Scientist: The target is the DNA repair protein RadC from Eubacteriales, possibly just one domain of it. Target sequence: MEFTEIPVVRLKIIKEYDLKISDRNVYSADEAGPIFEDFIGGATLERLALLCIDSSNYAINVAILNIGNNKNVEVVPSEIFKIALLSNATSIIICHNHPSGLLEPSQYDIEVTKKIGRIGYLLGIKLIDSMIMGYNGEYFSMRNELKKAGEKNDSY
The starting binder is a nanobody (VHH) of 126 residues, numbered straight along the chain. Starting sequence: QVQLVESGGGLVQAGGSLRLSCAVSGRTLSEYVTGWFRQAPGKEREFVATINNVYDEILYADSVKGRFTISRDTAKNMVFLQMNSLKIEDTALYYCAVVYAAFISNPRNPDQYDYWGQGTQVTVSS

Predicted complex (target, then binder):
């Protein structure tokens, strides 16, 4: 008699701690900026953060995605959407920091925004925005830049 | 700044045709979803048709399938809605709207679009 084993598993989200925020309503980068500033602002290494949002536009949770260390933040779409799906999110915002404080997105950042947006579209999970945190609560919003044709952001 | 200007509305008898145009400026259409929506007096804005320029996806409301055709001219940065076999219930103010394709998950939902035109009136008489 020959047999082997495979494990039986289940997945769940485990709360690590509570992030204190002033308002659960998140419709745009304007509301998300303070949340990400508190969460990853001032980080000395590039980090990628995820904010999950429900159908009532209330923040569900935030998570740091374990991302690259020495050159670029490596974005792994499966890690983003694993958390979003387990959280029952209907929309998400992603944000990474630039320890340099520079807010200009790289070409990689632009392509990641398109890729996550595409996967979210197929899954029915809206990517509300892709953001970059700089110094002192300053941020870049990919969505706002595309809305304004870059008029104010050209001055940087 | 993205601006949208609709044109081509007017008065038409039932069974007739109109062609609506949406001229988009400030951004090229290649990265955008464009939708046509309509609003009759006292009613909420409703989905008519959408074209996703990134995935080449076209969707229609059931009430207009087979009668309306959405199309685009990327060289002129324009989107069109050809409306045939018009009915009295098609009477409405017709809007075009756009959003960057990365930021939409449901093209039928007007709340997901960032830019809107002023609308063009279509009136269908008996």
């Amino acid at each position: 008699m020959e047999f082997t084993e495979i494990p039986v598993v289940r997945l769940k989200i485990i709360k690590e701690y509570d992030l204190k925020i002033s308002d659960r309503n998140v419709y745009s980068a304007d509301e998300a900026g303070p949340i990400f500033e508190d969460f990853i602002g001032g980080a000395t290494l590039e980090r990628l953060a995820l904010l999950c949002i429900d159908s009532s536009n209330y923040a569900i949770n935030v998570a740091i995605l374990n991302i690259g260390n020495n050159k670029n933040v490596e974005v792994v779409p499966s890690e983003i959407f694993k958390i979003a799906l387990l959280s029952n999110a209907t929309s998400i915002i992603i944000c990474h920091n630039h320890p340099s404080g520079l807010l200009e997105p790289s070409q990689y950042d632009i392509e990641v925004t398109k890729k996550i947006g595409r996967i979210g579209y197929l899954l029915g999970i809206k990517l509300i925005d892709s953001m970059i945190m700089g110094y002192n609560g300053e941020y870049f919003s990919m969505r706002n830049e595309l809305k304004k044709a870059g008029e104010k952001n050209d001055s940087y | 700044q993205v601006q949208l200007v609709e044109s081509g509305g007017g008065l038409v008898q039932a069974g007739g045709s109109l062609r609506l145009s949406c001229a988009v400026s400030g951004r090229t259409l290649s990265e955008y979803v464009t939708g046509w929506f309509r609003q009759a007096p006292g009613k909420e804005r409703e989905f008519v048709a959408t074209i996703n320029n990134v995935y080449d996806e076209i969707l229609y409301a059931d009430s207009v399938k087979g009668r309306f055709t959405i199309s685009r001219d990327t060289a002129k940065n324009m989107v069109f809605l050809q409306m045939n076999s018009l009915k009295i219930e098609d009477t409405a103010l017709y809007y075009c709207a756009v959003v960057y394709a990365a930021f939409i998950s449901n093209p039928r939902n007007p709340d997901q679009y960032d830019y809107w035109g002023q609308g063009t009136q279509v009136t269908v008489s008996s």
Where does this binder sit?

Colleague: It sits mainly on two helical stretches of the target, T113 to Y121 and M142 to K152, plus the loop and strand from G124 to S130. That surface mixes positive charge (K114, R118, K126, R143, K147) with greasy or aromatic patches (Y121, L127, I128, L146). CDR3 does most of the work, with F103 in the greasy patch, while CDR2 leans on Y121 and R118. Everything here, structures and binding effects alike, is computed; nothing has been measured.

Scientist: Take the starting design as the template. D114 is near the end of CDR3. Could D114A cost the binder some of its grip on the target?

Colleague: Yes, the predicted grip loosens, so the template stays. D114 forms a salt bridge with the target's R143 and packs against K147. Alanine has no charge to offer either one, which probably explains the loss. The model finds no clear placement for the mutant, so its new contacts can't be read.

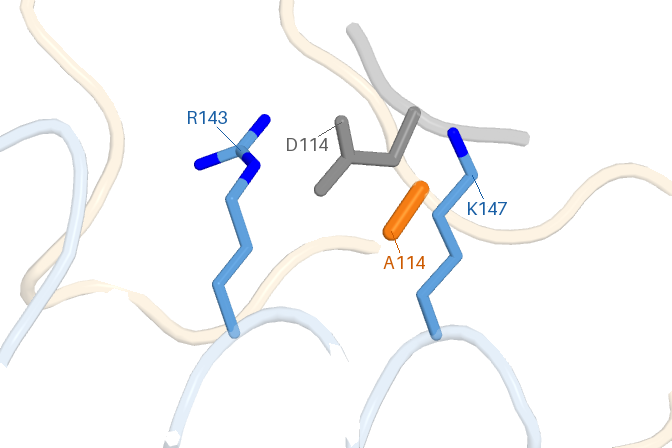
Close-up of D114A, with the old side chain in gray, the new one in orange and target residues R143 and K147 in blue. In every panel, a dashed line is a polar contact in that particular model; the description keeps to bonds found in a majority of the models.

Scientist: Next is CDR1. Is Y32V a neutral change as far as binding goes?

Colleague: Yes, it's predicted to be neutral, and the template is unchanged. Y32 only grazes the target's L146, so swapping its ring for a small greasy side chain probably gives up little. The mutant's own pose is uncertain, so that reading rests on the old contact alone.

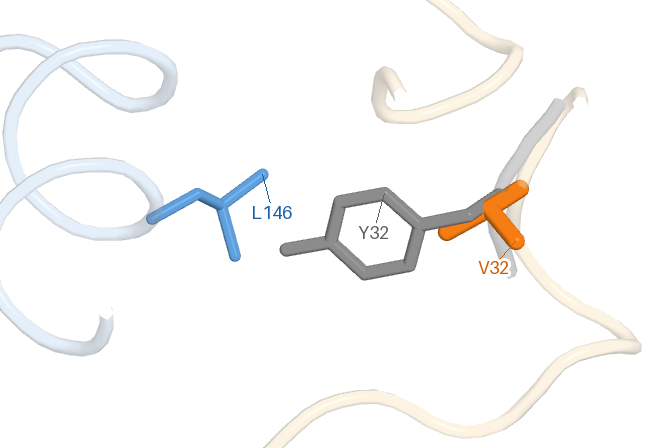
Close-up of Y32V beside target residue L146.

Scientist: In CDR2, N52 could become a large aromatic. Is N52W harmful or helpful to the complex with the target?

Colleague: Neither; the prediction is roughly neutral, and the template stays. N52 hardly meets the target's Y121, whereas W52 packs against it. Around it, E57 gains a salt bridge with R118, but E31 loses its own with K114, and Y55 and E57 stop packing on Y121. The gains and losses plausibly cancel.

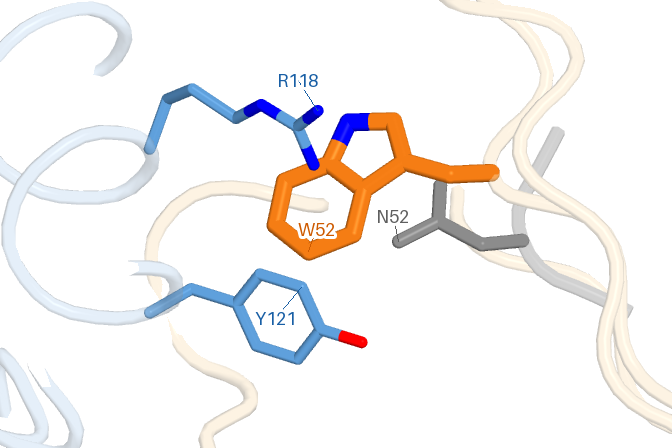
Close-up of N52W with target residues R118 and Y121.

Scientist: Back to CDR3: would I104V hurt how this binder sticks to the target?

Colleague: No, likely no real effect, so the template holds. I104 packs on the target's Y121, and V104 does the same. Both side chains are greasy and differ only slightly in size, which fits the flat result.

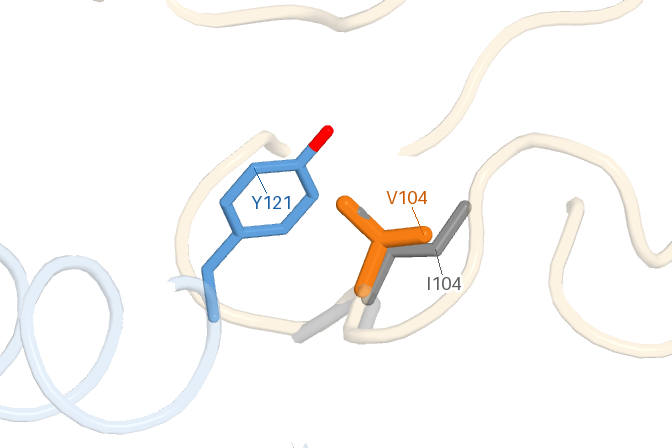
Close-up of I104V with target residue Y121.

Scientist: F103 is next door. Could F103I cost the binder some of its grip?

Colleague: Yes, the grip is predicted to loosen, and the template stays. F103 has the widest reach of any binder residue here, touching the target's T113, L127, I128, D129, M142 and R143. Isoleucine is greasy too, but it lacks the flat ring and probably can't cover as much. No clear pose emerges for the mutant, so what I103 touches is unknown.

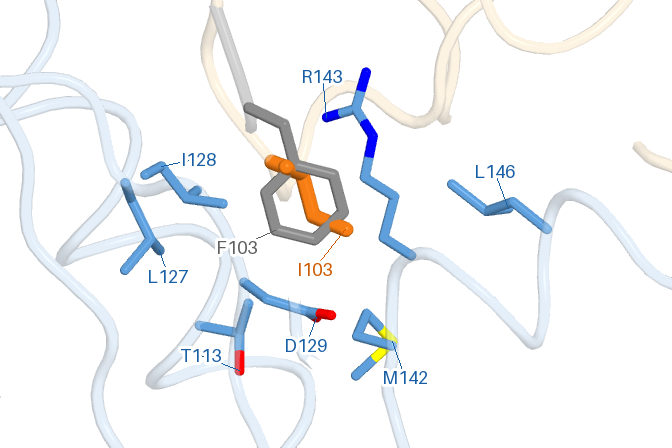
Close-up of F103I with target residues T113, L127, I128, D129, M142, R143 and L146.

Scientist: Now three edits at once, one in CDR2 and two in CDR3: Y55T/F103Y/D114R. Is this a neutral change as far as binding goes?

Colleague: No, it's predicted to be detrimental, and the template remains. Y55 packs on the target's R118 and Y121, F103 fills the greasy patch, and D114 pairs with R143. The edits trade a ring for a small polar side chain, add a hydroxyl to F103, and put positive charge opposite R143 and K147. That last swap invites repulsion, but the mutant has no clear pose and the three effects can't be separated.

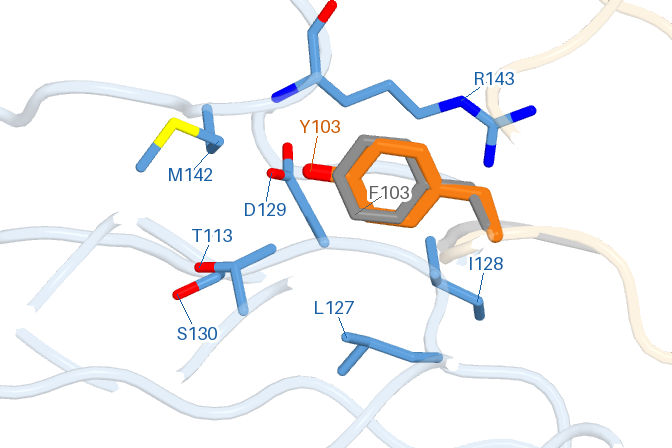
Close-up of F103Y, laid onto the earlier design's pose, with target residues T113, L127, I128, D129, S130, M142 and R143.

Scientist: D114 again, this time with a small polar replacement. Is D114S harmful or helpful to the complex?

Colleague: Harmful, by prediction, so the template stays. Serine is polar but uncharged, so it can't replace the salt bridge with the target's R143. That matches D114A: the negative charge seems to be what counts. Again the mutant's placement is unclear.

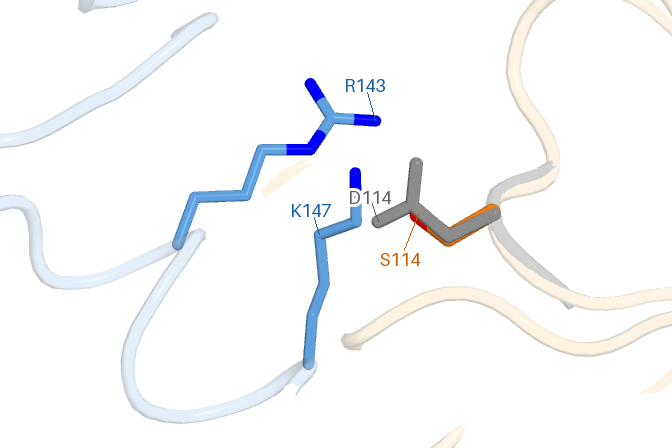
Close-up of D114S, laid onto the earlier design's pose, with target residues R143 and K147.

Scientist: A102 is a small residue in the middle of CDR3. Would A102M hurt how this binder sticks to the target?

Colleague: No, it should help, actually, and by a large predicted margin. A102M becomes part of the template. A102 touches only the target's T113, while M102 packs on K114 and L146. A longer, greasy side chain probably covers more surface here. R27 also picks up G150, while F103 gives up T113 and D129, so the gain comes despite some loss next door.

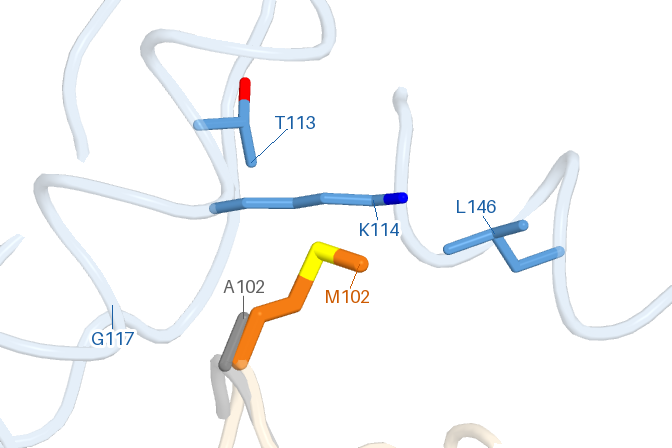
Close-up of A102M with target residues T113, K114, G117 and L146.

Scientist: With M102 in the template, the residue before it is still alanine. Could A101T cost the binder some of its grip?

Colleague: No, the predicted grip tightens, and A101T joins the template. A101 has no steady contact with the target, but T101 packs on Y121. N52 now hydrogen-bonds to Y121 and packs on it, and V54 reaches R118. In exchange, Y55 loses R118 and F103 loses M142. The extra contact with Y121 is a likely source of the gain.

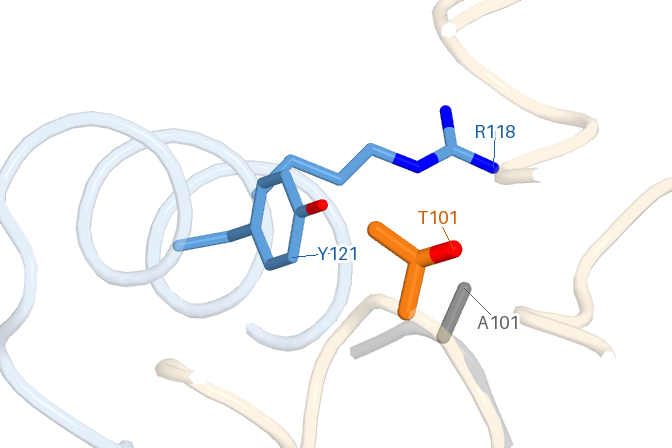
Close-up of A101T with target residues R118 and Y121.

Scientist: V54, in CDR2, could become much larger. Is V54W a neutral change as far as binding goes?

Colleague: No, it's predicted to be strongly detrimental, so the template stays. V54 packs on the target's R118. Tryptophan is far bulkier and may simply not fit there, though with no clear pose for the mutant, that is a guess.

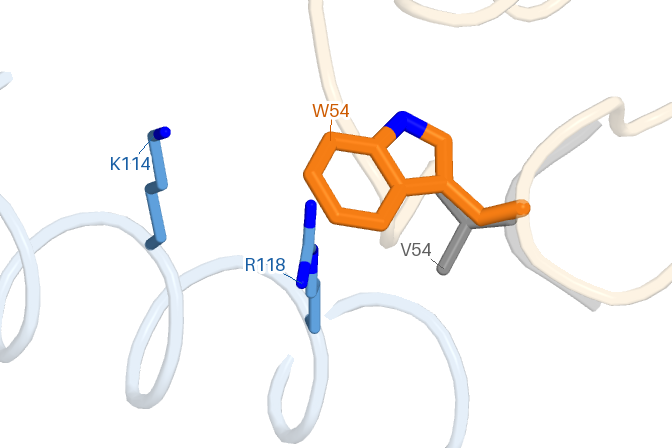
Close-up of V54W, laid onto the earlier design's pose, with target residues K114 and R118.

Scientist: Another triple mutant, with one edit in CDR1 and two in CDR3: G26Q/F103I/S105L. Is it harmful or helpful to the complex?

Colleague: Harmful, with a large predicted loss, and the template is kept. G26 merely brushes the target's D154. F103 packs on L127, I128, R143 and L146, and S105 sits on G124, I125 and K126. F103I was already unfavorable alone, so losing the ring probably contributes. The shares of G26Q and S105L can't be told apart, and the mutant's pose is unclear.

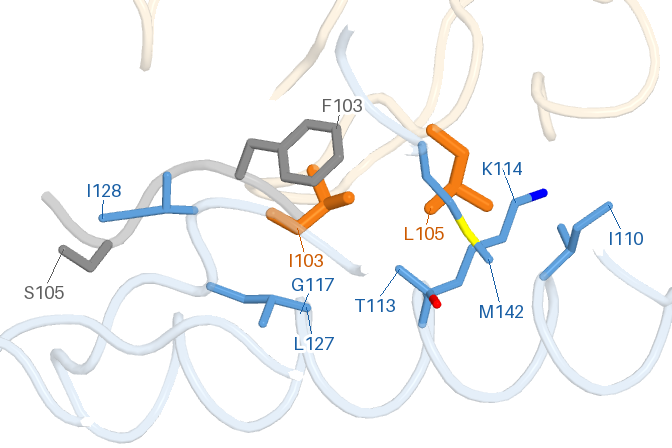
Close-up of F103I and S105L with target residues I110, T113, K114, G117, L127, I128 and M142.

Scientist: Position 54 once more. Would V54P hurt how this binder sticks to the target?

Colleague: Yes, it's predicted to hurt, so the template stands. P54 still packs on the target's R118, adds Y121, and gains a hydrogen bond to R118 through its own backbone. N53 also bonds to Y121 and packs on it, and Y55 reaches R118. But N52 loses its hydrogen bond and packing with Y121, and E57 loses its hydrogen bond there. Proline's stiffness may disturb the loop, yet the contacts alone don't settle why the balance is negative.

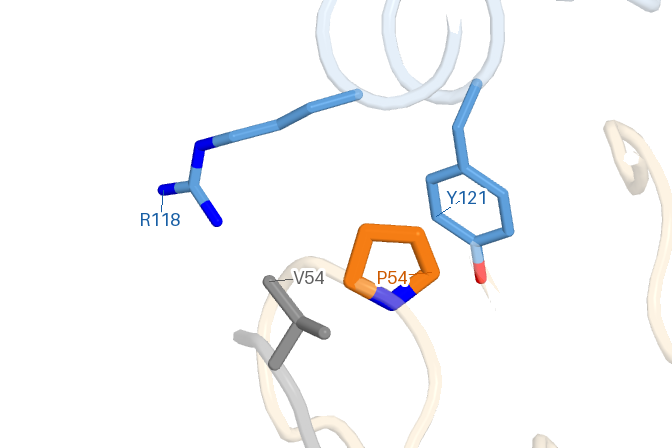
Close-up of V54P with target residues R118 and Y121.

Scientist: Late in CDR3, could Q112L cost the binder some of its grip?

Colleague: Yes, the grip is predicted to loosen a great deal, and the template stays. Q112 packs on the target's K126. Leucine is about the same size but can't offer polar interactions to a charged lysine, which may be the problem. One modest contact hardly accounts for so large a drop, though, and the mutant has no clear pose to explain it.

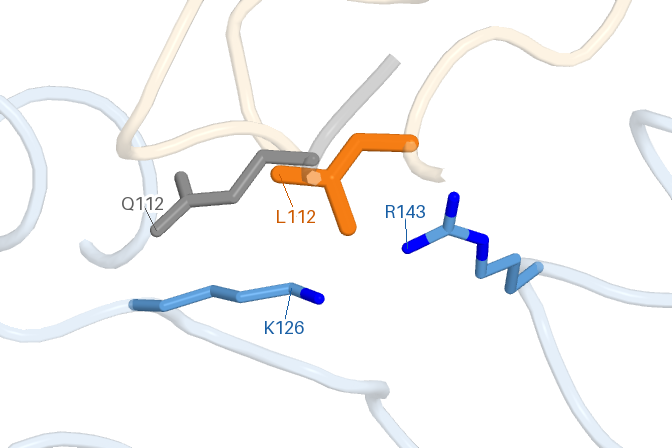
Close-up of Q112L with target residues K126 and R143.

Scientist: Three edits together again: Y55F in CDR2, with F103W and N109D in CDR3. Is Y55F/F103W/N109D a neutral change as far as binding goes?

Colleague: No, it's predicted to be beneficial, and all three edits enter the template. F55 loses Y55's hydrogen bond to the backbone of the target's R118, but packs on R118 as well as Y121 and L122. W103 keeps L127, I128 and R143 and adds T113, D129 and M142, while giving up L146. Position 109 has no steady contact before or after. The larger ring at 103 is a plausible source of the gain, but this mutant can't prove it.

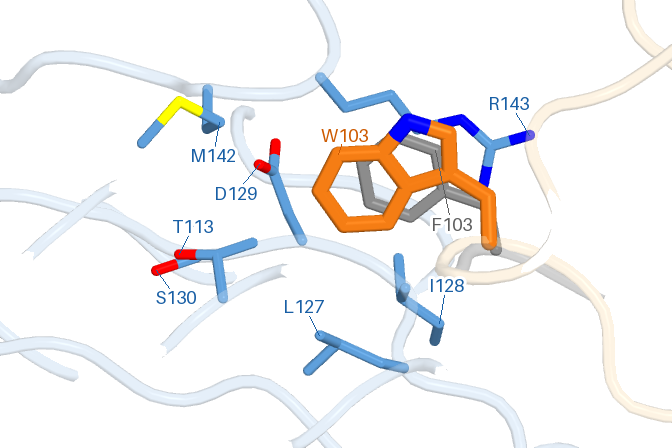
Close-up of F103W with target residues T113, L127, I128, D129, S130, M142 and R143.

Scientist: Then F55Y alone puts the hydroxyl back. Is it harmful or helpful to the complex?

Colleague: Neither; it's predicted to be roughly neutral, so the template keeps F55. Y55 regains the hydrogen bond to R118's backbone and still packs on the target's R118, Y121 and L122. The ring seems to matter more here than the hydroxyl. It also suggests that Y55F added little to the previous gain.

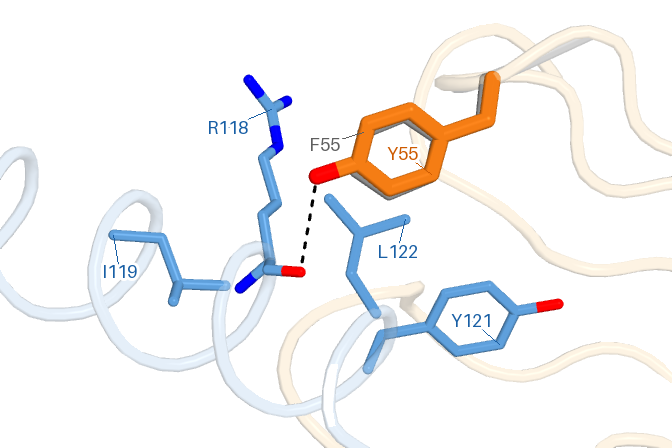
Close-up of F55Y with target residues R118, I119, Y121 and L122.

Scientist: What about a bigger ring at the same place? Would F55W hurt how this binder sticks to the target?

Colleague: Yes, it's predicted to hurt badly, and the template stays. F55 packs on the target's R118, Y121 and L122. Tryptophan is aromatic too, so the extra bulk is the likelier trouble, but the mutant's pose is too uncertain to show it.

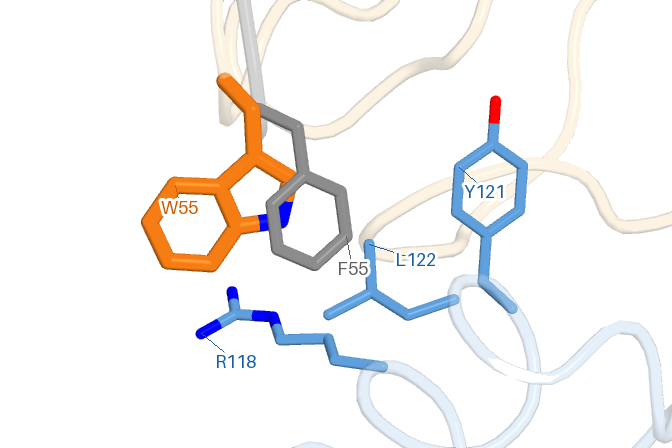
Close-up of F55W, laid onto the earlier design's pose, with target residues R118, Y121 and L122.

Scientist: Now F55Y/T101A/W103F, which takes three positions back to earlier residues. Could it cost the binder some of its grip?

Colleague: Yes, the predicted grip loosens greatly, and the template is unchanged. A101 loses T101's contact with the target's Y121. F103 gains L146 but gives up T113 and D129. N52 loses its hydrogen bond and packing with Y121, and E31 its salt bridge with R118, while R27 gains G150 and M102 gains L146. Since F55Y alone is neutral, the loss probably lies with T101A, W103F or the combination.

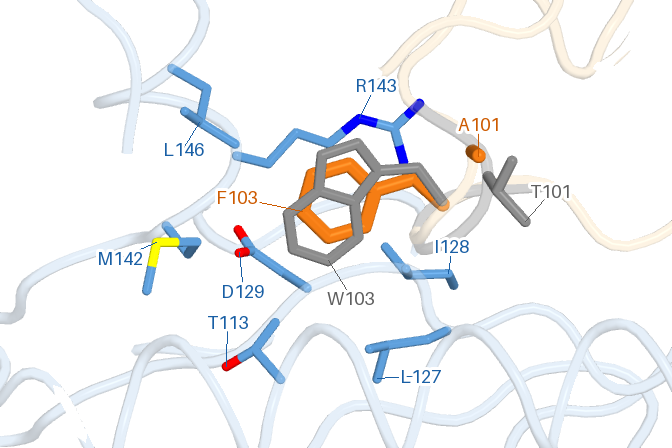
Close-up of W103F and T101A with target residues T113, L127, I128, D129, M142, R143 and L146.

Scientist: And F55P, which removes the ring altogether: is it a neutral change as far as binding goes?

Colleague: No, it's predicted to be strongly detrimental, so the template stays. P55 still packs on the target's Y121 and L122 but drops R118. E31 loses its salt bridges with K114 and R118, and T101 lets go of Y121. M102 gains L146, and S105 gains a hydrogen bond to K126's backbone, evidently not enough. Losing the aromatic ring is a likely cause.

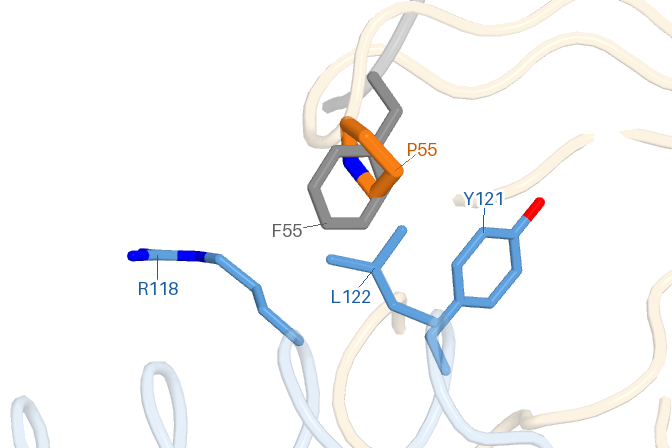
Close-up of F55P with target residues R118, Y121 and L122.

Scientist: So which design comes out on top?

Colleague: The last template, which carries Y55F, A101T, A102M, F103W and N109D. It's predicted to bind far better than the starting design. Final sequence: QVQLVESGGGLVQAGGSLRLSCAVSGRTLSEYVTGWFRQAPGKEREFVATINNVFDEILYADSVKGRFTISRDTAKNMVFLQMNSLKIEDTALYYCAVVYTMWISNPRDPDQYDYWGQGTQVTVSS

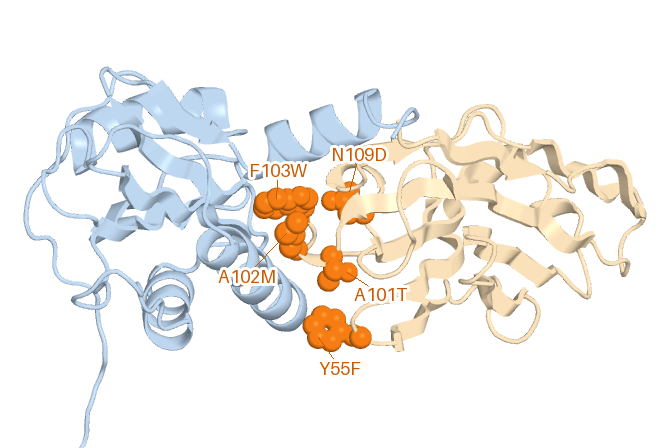
The whole final complex, with the target in pale blue, the binder in pale orange and the side chains that differ from the start as orange spheres.

Scientist: What does this target want from a binder, then?

Colleague: The predictions favor a broad aromatic at 103, set among the target's T113, L127, I128, D129, M142 and R143. Isoleucine is unfavorable there, and tryptophan looks better than phenylalanine, though only in mutants with other edits. Position 102 wants a long, greasy side chain: methionine, near T113, K114 and G117, brings the clearest single gain. Threonine at 101 helps by meeting Y121.

At 114, keep the negative charge facing R143, since alanine and serine both lose out. At 55, use phenylalanine or tyrosine against R118, Y121 and L122, and avoid tryptophan and proline. Valine at 54 beats both of those as well. Keep glutamine at 112 near K126, even though the reason is unclear. E31, facing K114 and R118, also looks worth keeping, though no edit tests it directly. Positions 32, 52 and 104 tolerate the swaps tried, so they offer room to change but little sign of gain.